The target is a methyltransferase type 11 domain-containing protein from the TACK group: MCNIAVIEFFHHYAEVDEFKDKVVLEIGSKYVNGSVRPFIEKFLKPKLYIGIDLEPGLYVDIVTTAEAATNIFGVNRFDVVISTEVIEHVYDWQRVINAIKEVLKPGGYIYI

The starting binder is a nanobody: EVQLVESGGGLVQAGGSLRLSCVASGITLKNDSVAWYRQPPGNERDWVATIAGDDTYYADSVKGRFTVSRDNAKNTLYLQMNSLEPEDTATYYCWDNRAEIWGQGTLVTVSS

The two are predicted to dock like this:
Amino acid sequence: MCNIAVIEFFHHYAEVDEFKDKVVLEIGSKYVNGSVRPFIEKFLKPKLYIGIDLEPGLYVDIVTTAEAATNIFGVNRFDVVISTEVIEHVYDWQRVINAIKEVLKPGGYIYI
Amino acid sequence: EVQLVESGGGLVQAGGSLRLSCVASGITLKNDSVAWYRQPPGNERDWVATIAGDDTYYADSVKGRFTVSRDNAKNTLYLQMNSLEPEDTATYYCWDNRAEIWGQGTLVTVSS
Repeated sequence: MCNIAVIEFFHHYAEVDEFKDKVVLEIGSKYVNGSVRPFIEKFLKPKLYIGIDLEPGLYVDIVTTAEAATNIFGVNRFDVVISTEVIEHVYDWQRVINAIKEVLKPGGYIYI
Repeated sequence: EVQLVESGGGLVQAGGSLRLSCVASGITLKNDSVAWYRQPPGNERDWVATIAGDDTYYADSVKGRFTVSRDNAKNTLYLQMNSLEPEDTATYYCWDNRAEIWGQGTLVTVSS
């Protein structure tokens, strides 16, 4: 889920070299009222963009939990992880953070 | 007009195999994220497998038994299902993320 302020943040601050030819995971990717994905795909040109969420819908490539990401993707897979959910309100947020750390490559970026 | 049409379902004994097809018209599957979902009787649709770019991803319950693939020349998505179990009984749907459409489904029944 993504609000207009998050979209404006990416328009103003995201750099091409942070995303170009990179492998990107977005957690909480289902389109509701807006998404950063069209901007990133069109203008920043990642190599691969995968969205995950709990329900099927536009921009959801895989319906799964963030905690399951390591099982599905393996370790050290993504250059960039974007989380548009409020992680600290998740029942077991420490497992979510650990999964993000596992799937993220050394030196990778996190956008929260 | 945009359509996804699944076929290849049927009745099979446990341990058997089936190959499902999903033919797309009105859209091109090449470079899209496309997926198989299934809906067991009386339950919600569950994600089964996704092909995105050159990569494939699988739900834990089907890893090692199912293989998703795509033939871009035929604009067709496939699901090879081996070592079928009664728990695999469901209506199987294909899904194209960008077009946000479902096929009409093909029923797979696995008897013990």

Residues are numbered sequentially along each chain, not by an antibody scheme. The site centres on a target loop running from Pro56 to Val63, which includes the acidic Asp61. Nearby lie strand residues Leu48 to Ile50, helical residues Asn71 to Phe73, and Arg77. The nanobody meets the loop with all three CDRs, while CDR2 and the framework also reach the helix. All structures and binding changes described here come from computer prediction rather than laboratory measurement.

The first trial makes T50P in CDR2 and W95N in CDR3, and predicted binding is far weaker. Binder Thr50 normally hydrogen-bonds to the backbone of target Asp61 and rests against Ile62, while binder Trp95 covers target Gly57. Proline has no hydroxyl and asparagine no broad ring, so both contacts probably suffer, although the variant cannot be placed reliably. The starting sequence remains the working design.

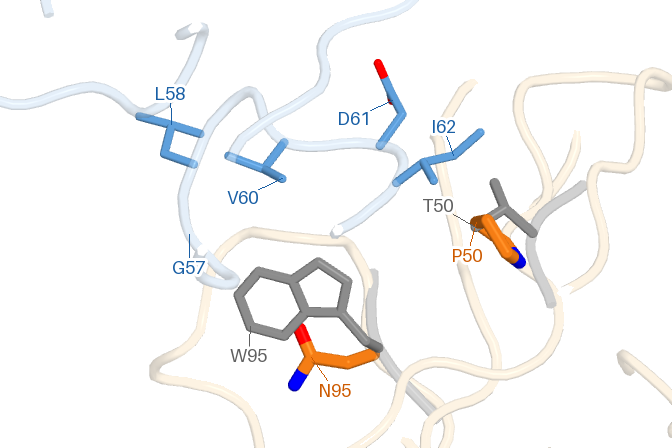
T50P and W95N are overlaid on the earlier pose near target Gly57, Asp61 and Ile62, with old side chains gray, new ones orange and target residues blue. Only one of the repeated predictions is pictured each time, with dashes for its possible hydrogen bonds; some don't hold up in repeat predictions, and the text doesn't count them.

Combining S33D in CDR1 with G53I in CDR2 is predicted to be very harmful. Binder Ser33 hydrogen-bonds to target Asp61, so an aspartate here would bring two negative charges together. Binder Gly53 has no steady contact to lose, though isoleucine could restrict its loop. No dependable bound structure emerges to check either idea.

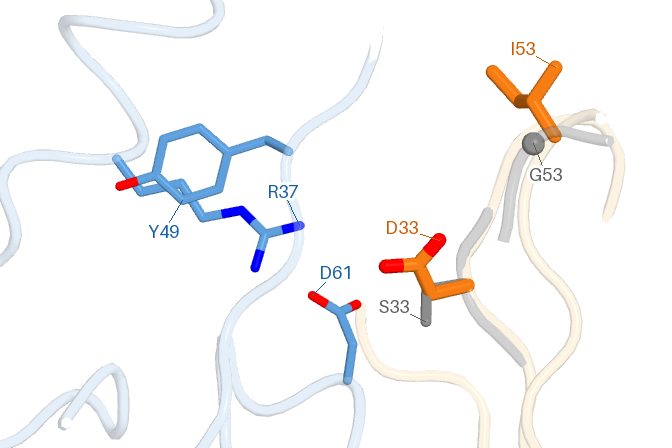
S33D and G53I are overlaid on the earlier pose beside target Arg37, Tyr49 and Asp61.

With D55E in CDR2 and N97Q in CDR3, computed binding goes up. Each mutation adds one methylene and preserves the functional group. Binder Glu55 keeps the salt bridge to target Arg77 and now touches Leu48. Binder Gln97 still contacts target Val60 and Asp61, but shifts its backbone hydrogen bond from Val60 to Tyr59 and packs against that residue too. Extra reach may explain the gain, and both mutations enter the working design.

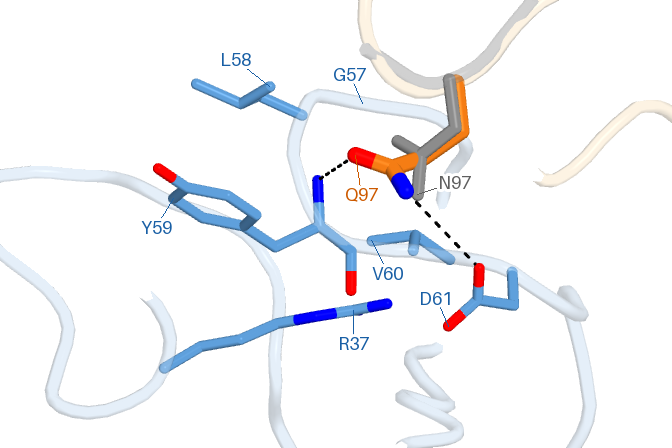
N97Q is shown along the target loop from Gly57 to Asp61.

The next trial pairs E55L with E100D in CDR3 and is expected to give a much weaker binder. Leucine cannot form the salt bridge to target Arg77. Binder Glu100 lies against target Gly57 and Leu58 and hydrogen-bonds to the Leu58 backbone, which the shorter aspartate may struggle to reach. The new contacts themselves are uncertain.

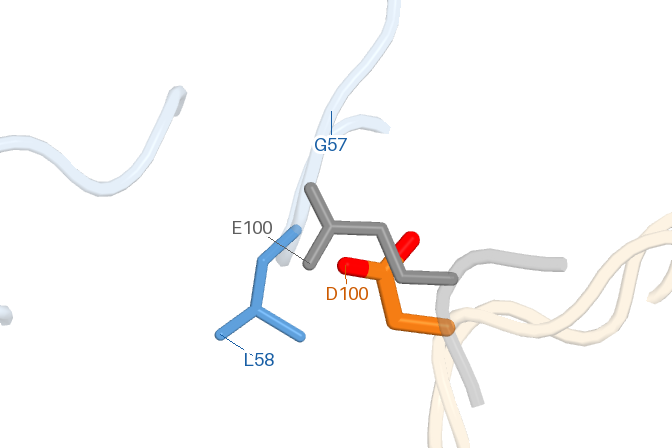
E100D is shown beside target Gly57 and Leu58.

Predicted binding is much weaker after S33Y and W95A. Binder Tyr33 trades the hydrogen bond to target Asp61 for one to the Tyr49 backbone, and binder Ala95 no longer reaches target Gly57. The binder's Gln97 also loses its hydrogen bonds to target Tyr59 and Asp61. Adding bulk in one place and removing it in another appears to unsettle the grip on the loop.

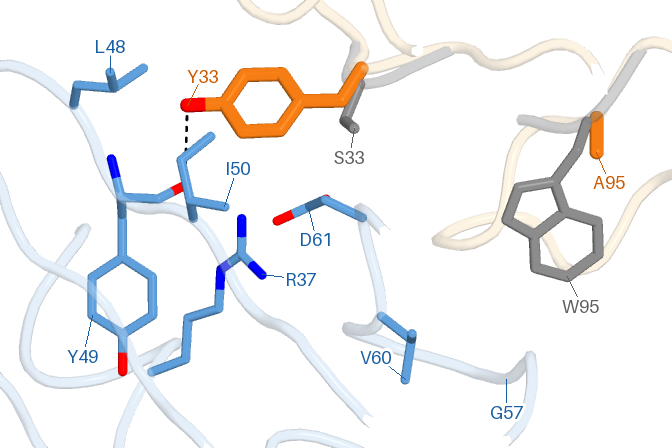
S33Y and W95A are shown with target Tyr49, Gly57 and Asp61.

When S33W accompanies E100Q, computed binding goes down sharply, and the complex has no well-defined arrangement. Tryptophan may be too large for the place where serine meets target Asp61. Glutamine keeps the length of binder Glu100 but removes its charge, and the two effects cannot be separated here.

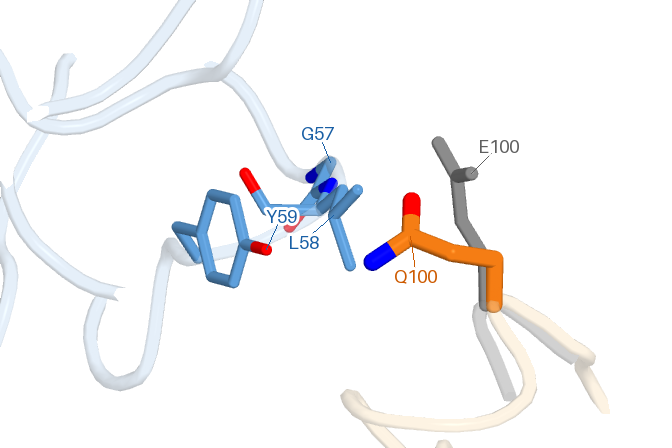
E100Q is overlaid on the earlier pose by target Gly57, Leu58 and Tyr59.

S33D together with Y57A in CDR2 is predicted to be severely harmful. The ring of binder Tyr57 sits on a hydrophobic patch formed by target Ile50, Ile62, Ile72 and Phe73. Alanine would leave much of that patch uncovered, while the aspartate would again face target Asp61. The prediction finds no convincing fit.

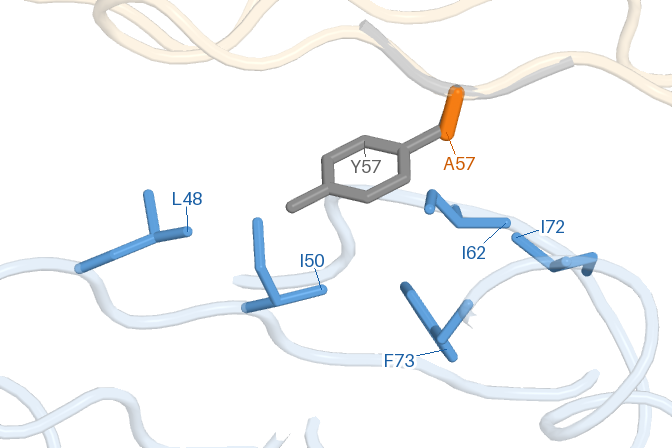
Y57A is overlaid on the earlier pose against target Ile50, Ile62, Ile72 and Phe73.

The variant carrying S33A and Y57R is expected to be a far weaker binder. Alanine is small like serine but lacks the hydroxyl that bonds to target Asp61. Arginine would carry a charge onto the hydrophobic patch, where shedding water is costly. Either could explain why the nanobody has no settled position.

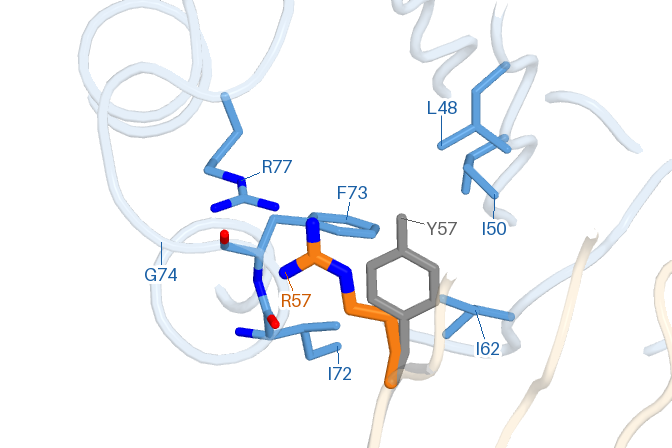
Y57R is overlaid on the earlier pose near target Ile62, Phe73 and Arg77.

Y57K and E100Y make predicted binding far weaker. Lysine puts a flexible, charged chain where a flat ring covered the target's isoleucines, and tyrosine replaces the carboxylate that bonds to the target Leu58 backbone. Both changes plausibly hurt, though the bound geometry is too uncertain to show how.

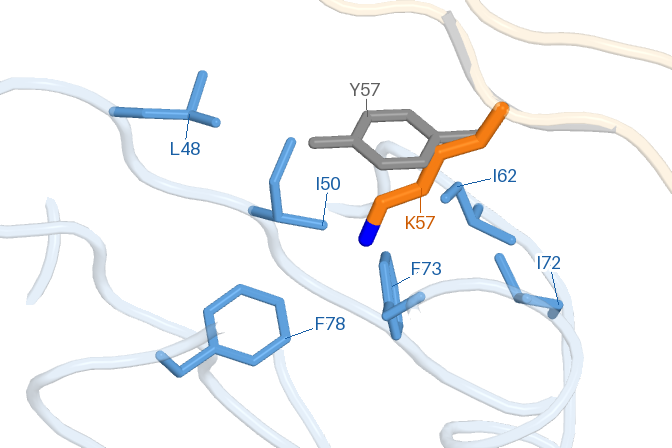
Y57K is overlaid on the earlier pose among target Ile50, Ile62, Ile72 and Phe73.

Two CDR3 mutations, R98Y and E100N, are together predicted to be harmful. Binder Arg98 only grazes target Leu58, and tyrosine adds merely glancing contacts with target Arg37 and Glu41. The clearer change is at binder position 100, where asparagine loses the backbone hydrogen bond and most of the packing on target Gly57 and Leu58, perhaps because it is shorter.

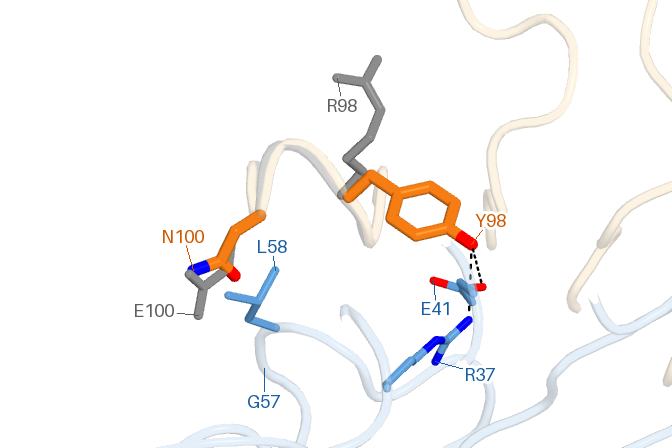
R98Y and E100N are shown with target Arg37, Glu41, Gly57 and Leu58.

With Y57I and E100Y, computed binding goes down steeply, and no trustworthy complex forms in the prediction. Isoleucine is hydrophobic, but its compact, branched shape may not span the target patch as a ring does. Since binder Glu100 is replaced too, this trial cannot establish that on its own.

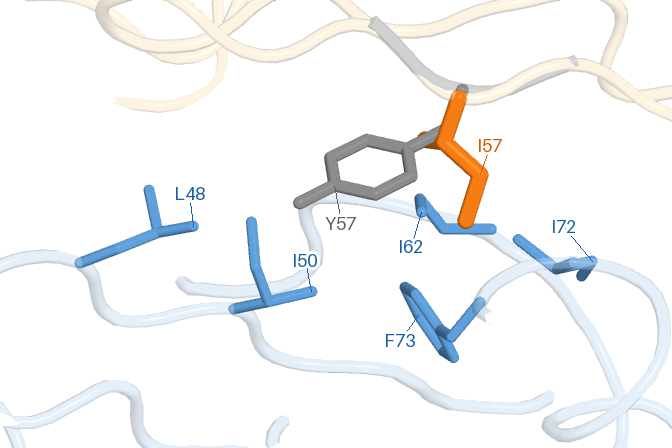
Y57I is overlaid on the earlier pose facing target Ile50, Ile62, Ile72 and Phe73.

T50V with E100Q is expected to yield a weaker binder. Both mutations roughly preserve shape. Binder Val50 still touches target Ile62 but cannot hydrogen-bond to the Asp61 backbone, and binder Gln97 also loses its bond to target Asp61. Binder Gln100 keeps its packing and bonds to the backbone of target Gly57 and Leu58. The visible losses thus gather around Asp61, though the missing charge may also matter.

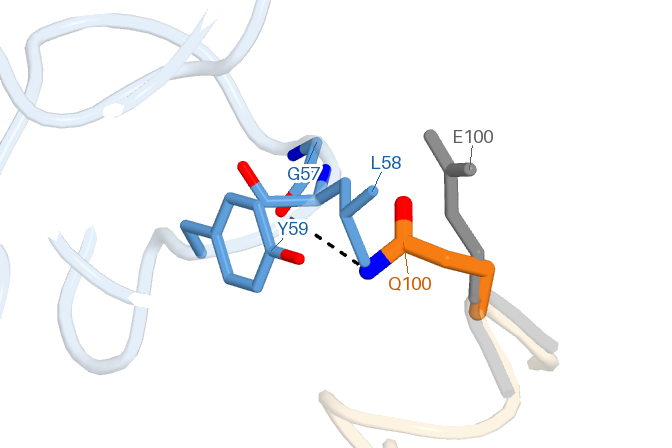
E100Q is shown with target Gly57, Leu58 and Tyr59.

A52I and Y57F, both in CDR2, make predicted binding stronger. Binder Ala52 scarcely reaches target Leu48 and Ile50, whereas isoleucine packs against target Leu48 and Asp61. Binder Phe57 retains the contacts with the hydrophobic patch, so the tyrosine hydroxyl appears dispensable. Better filling of space and a less polar ring may both contribute. The working design takes on both mutations.

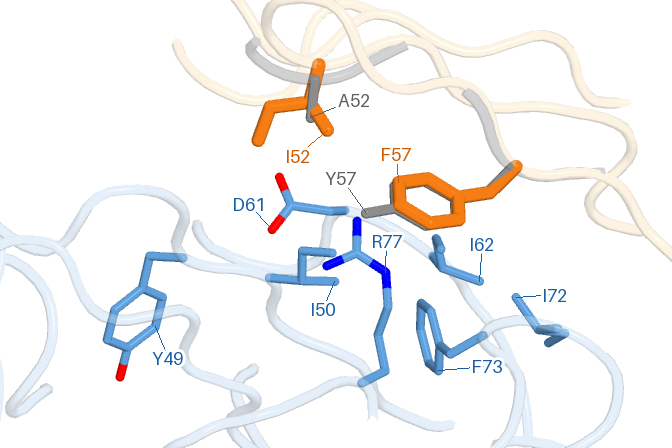
A52I and Y57F are shown with target Ile50, Asp61, Ile62, Ile72 and Phe73.

After S33R and I52L, computed binding goes down. Binder Arg33 forms salt bridges with target Glu41 and Asp61, but also approaches the target's positive Arg37. Binder Leu52 exchanges target Leu48 for Ile50. Meanwhile, binder Thr50 and Glu100 lose their packing on target Ile62 and Gly57, respectively. Repulsion and a looser fit may outweigh the new salt bridges.

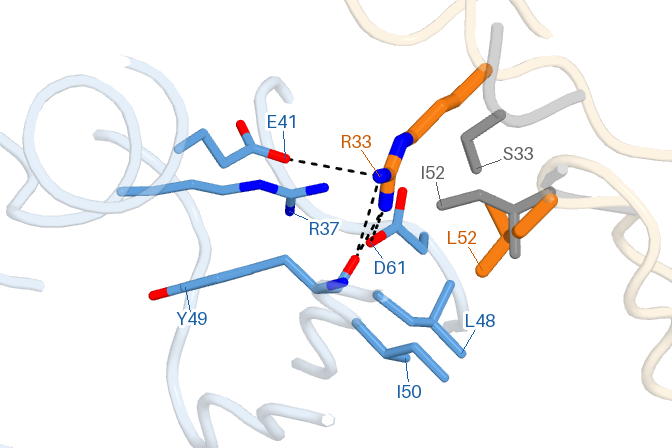
S33R and I52L are shown with target Arg37, Glu41, Leu48, Ile50 and Asp61.

The pairing of S33G with R98W is predicted to be harmful. Glycine gives up the hydrogen bond to target Asp61. Binder Trp98 gains packing on target Tyr59, and binder Trp95 on target Pro56, but binder Glu100 slips off target Gly57. The added aromatic contacts apparently do not make up for the losses.

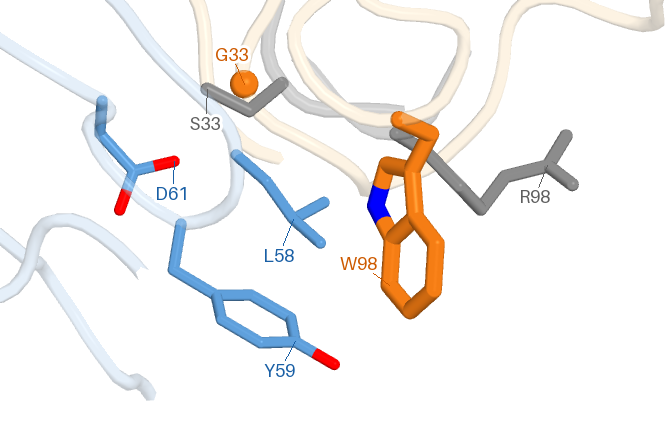
S33G and R98W are shown beside target Leu58, Tyr59 and Asp61.

Predicted binding is far weaker with S33K and E100F. Lysine could in principle pair with target Asp61, but it is much longer than serine and the target's Arg37 lies close by. A phenylalanine side chain cannot hydrogen-bond to the target Leu58 backbone. These remain inferences, because the variant's position on the target is unresolved.

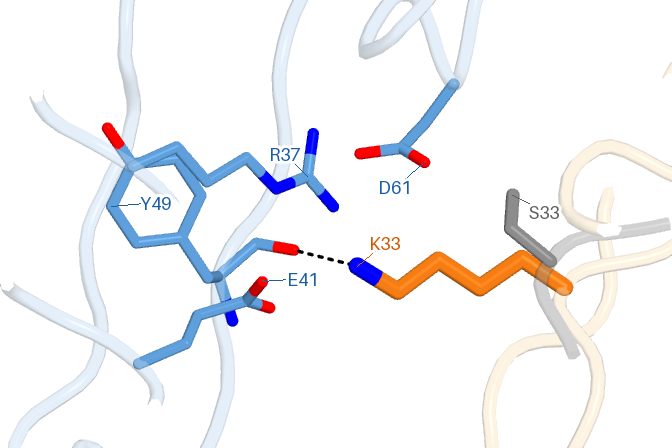
S33K is shown near target Arg37, Glu41, Tyr49 and Asp61.

A design with T50I and Q97R is expected to be a weaker binder. Binder Ile50 packs against target Asp61 and Ile62 without threonine's hydrogen bond. Binder Arg97 gains a salt bridge to target Asp61, but loses the bond to the Tyr59 backbone and sits near target Arg37. Binder Phe57, Trp95 and Trp102 also lose packing, suggesting that the larger side chains disturb the wider interface.

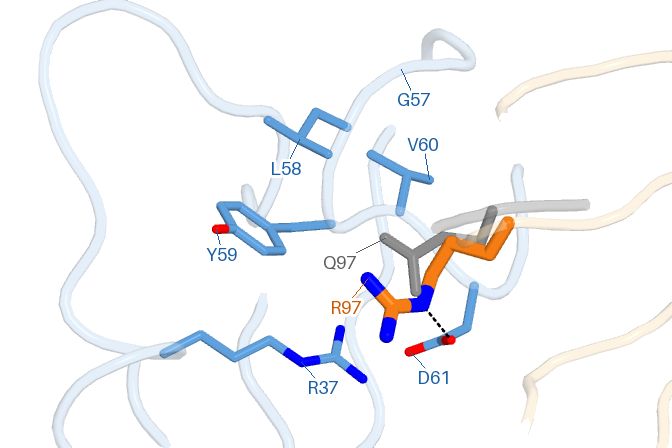
Q97R is shown with target Arg37, Tyr59, Val60 and Asp61.

With E55S and Q97L, computed binding goes down a long way. Binder Ser55 loses the salt bridge to target Arg77 and only brushes Leu48. Binder Leu97 lies along the target loop from Leu58 to Asp61 but makes no hydrogen bond, and binder Trp95 and Glu100 both lose their packing on target Gly57. Broader nonpolar contact seems a poor substitute for these polar links.

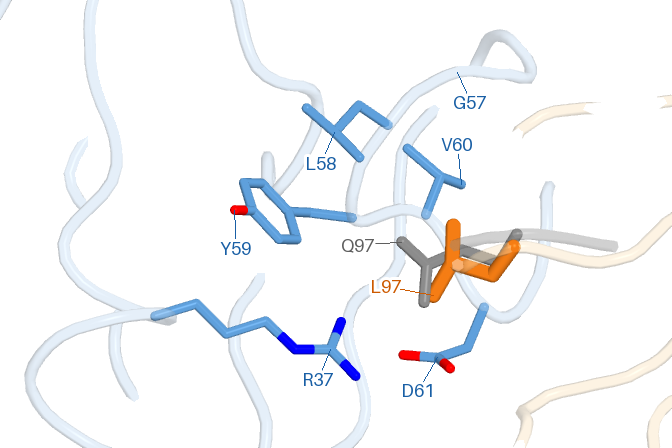
Q97L is shown along target Leu58, Tyr59, Val60 and Asp61.

E55V combined with F57M is predicted to be very harmful. Binder Val55 touches target Leu48 but cannot pair with Arg77. Binder Met57 reaches target Ile50, Ile62 and Phe73 while missing Ile72, and binder Thr50 loses its packing on target Ile62. The lost salt bridge and the less complete cover of the patch are both plausible causes.

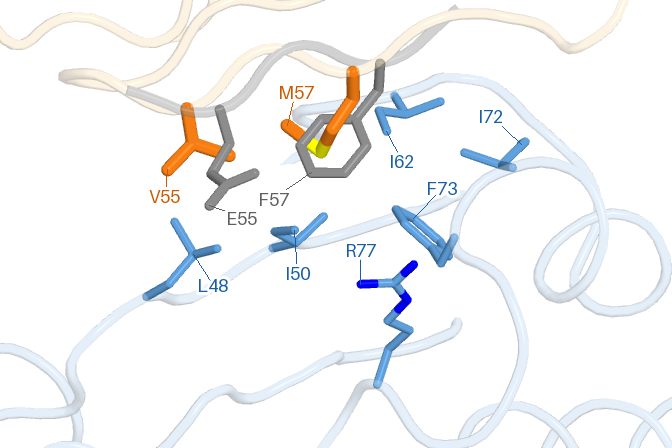
E55V and F57M are shown with target Leu48, Ile62, Ile72, Phe73 and Arg77.

The best design overall carries A52I, D55E, Y57F and N97Q. Its predicted binding is far stronger than that of the starting nanobody, although the modelled interface is only moderately certain. Its sequence is: EVQLVESGGGLVQAGGSLRLSCVASGITLKNDSVAWYRQPPGNERDWVATIIGDETFYADSVKGRFTVSRDNAKNTLYLQMNSLEPEDTATYYCWDQRAEIWGQGTLVTVSS

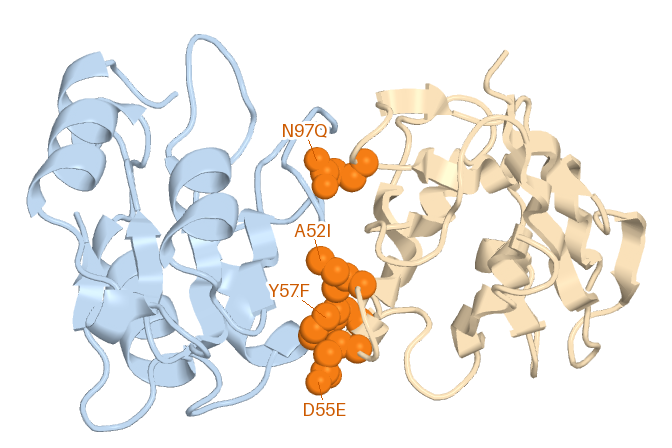
The whole final complex is shown with the target pale blue, the binder pale orange and the side chains changed from the start as orange spheres.

For this target, the predictions favor a binder that covers the hydrophobic patch and hydrogen-bonds along the neighbouring loop. In CDR2, that means an aromatic ring at position 57 over target Ile50, Ile62, Ile72 and Phe73, an isoleucine at 52 against target Leu48, and a glutamate at 55 opposite target Arg77. Along the loop, they favor the small hydroxyl groups of binder Ser33 and Thr50 at target Asp61, the longer polar side chains of binder Gln97 and Glu100 at the backbone of target Tyr59 and Leu58, and binder Trp95 over target Gly57. The binder's framework adds contacts through Tyr37, Trp47, Asp60, Lys63 and Trp102, which no trial varies.

The predictions disfavor charged or nonaromatic residues at binder position 57, loss of the acid at 55, replacement of Ser33 or Glu100, and nonpolar substitutes at 50 or 97. Designs with aromatic residues at 98 fare no better, nor do those with arginine at 33 or 97, where a salt bridge to target Asp61 also brings the charge near target Arg37. Because every trial changes two residues, these preferences are inferred from combinations. The favored combinations preserve the existing chemistry while modestly extending its reach.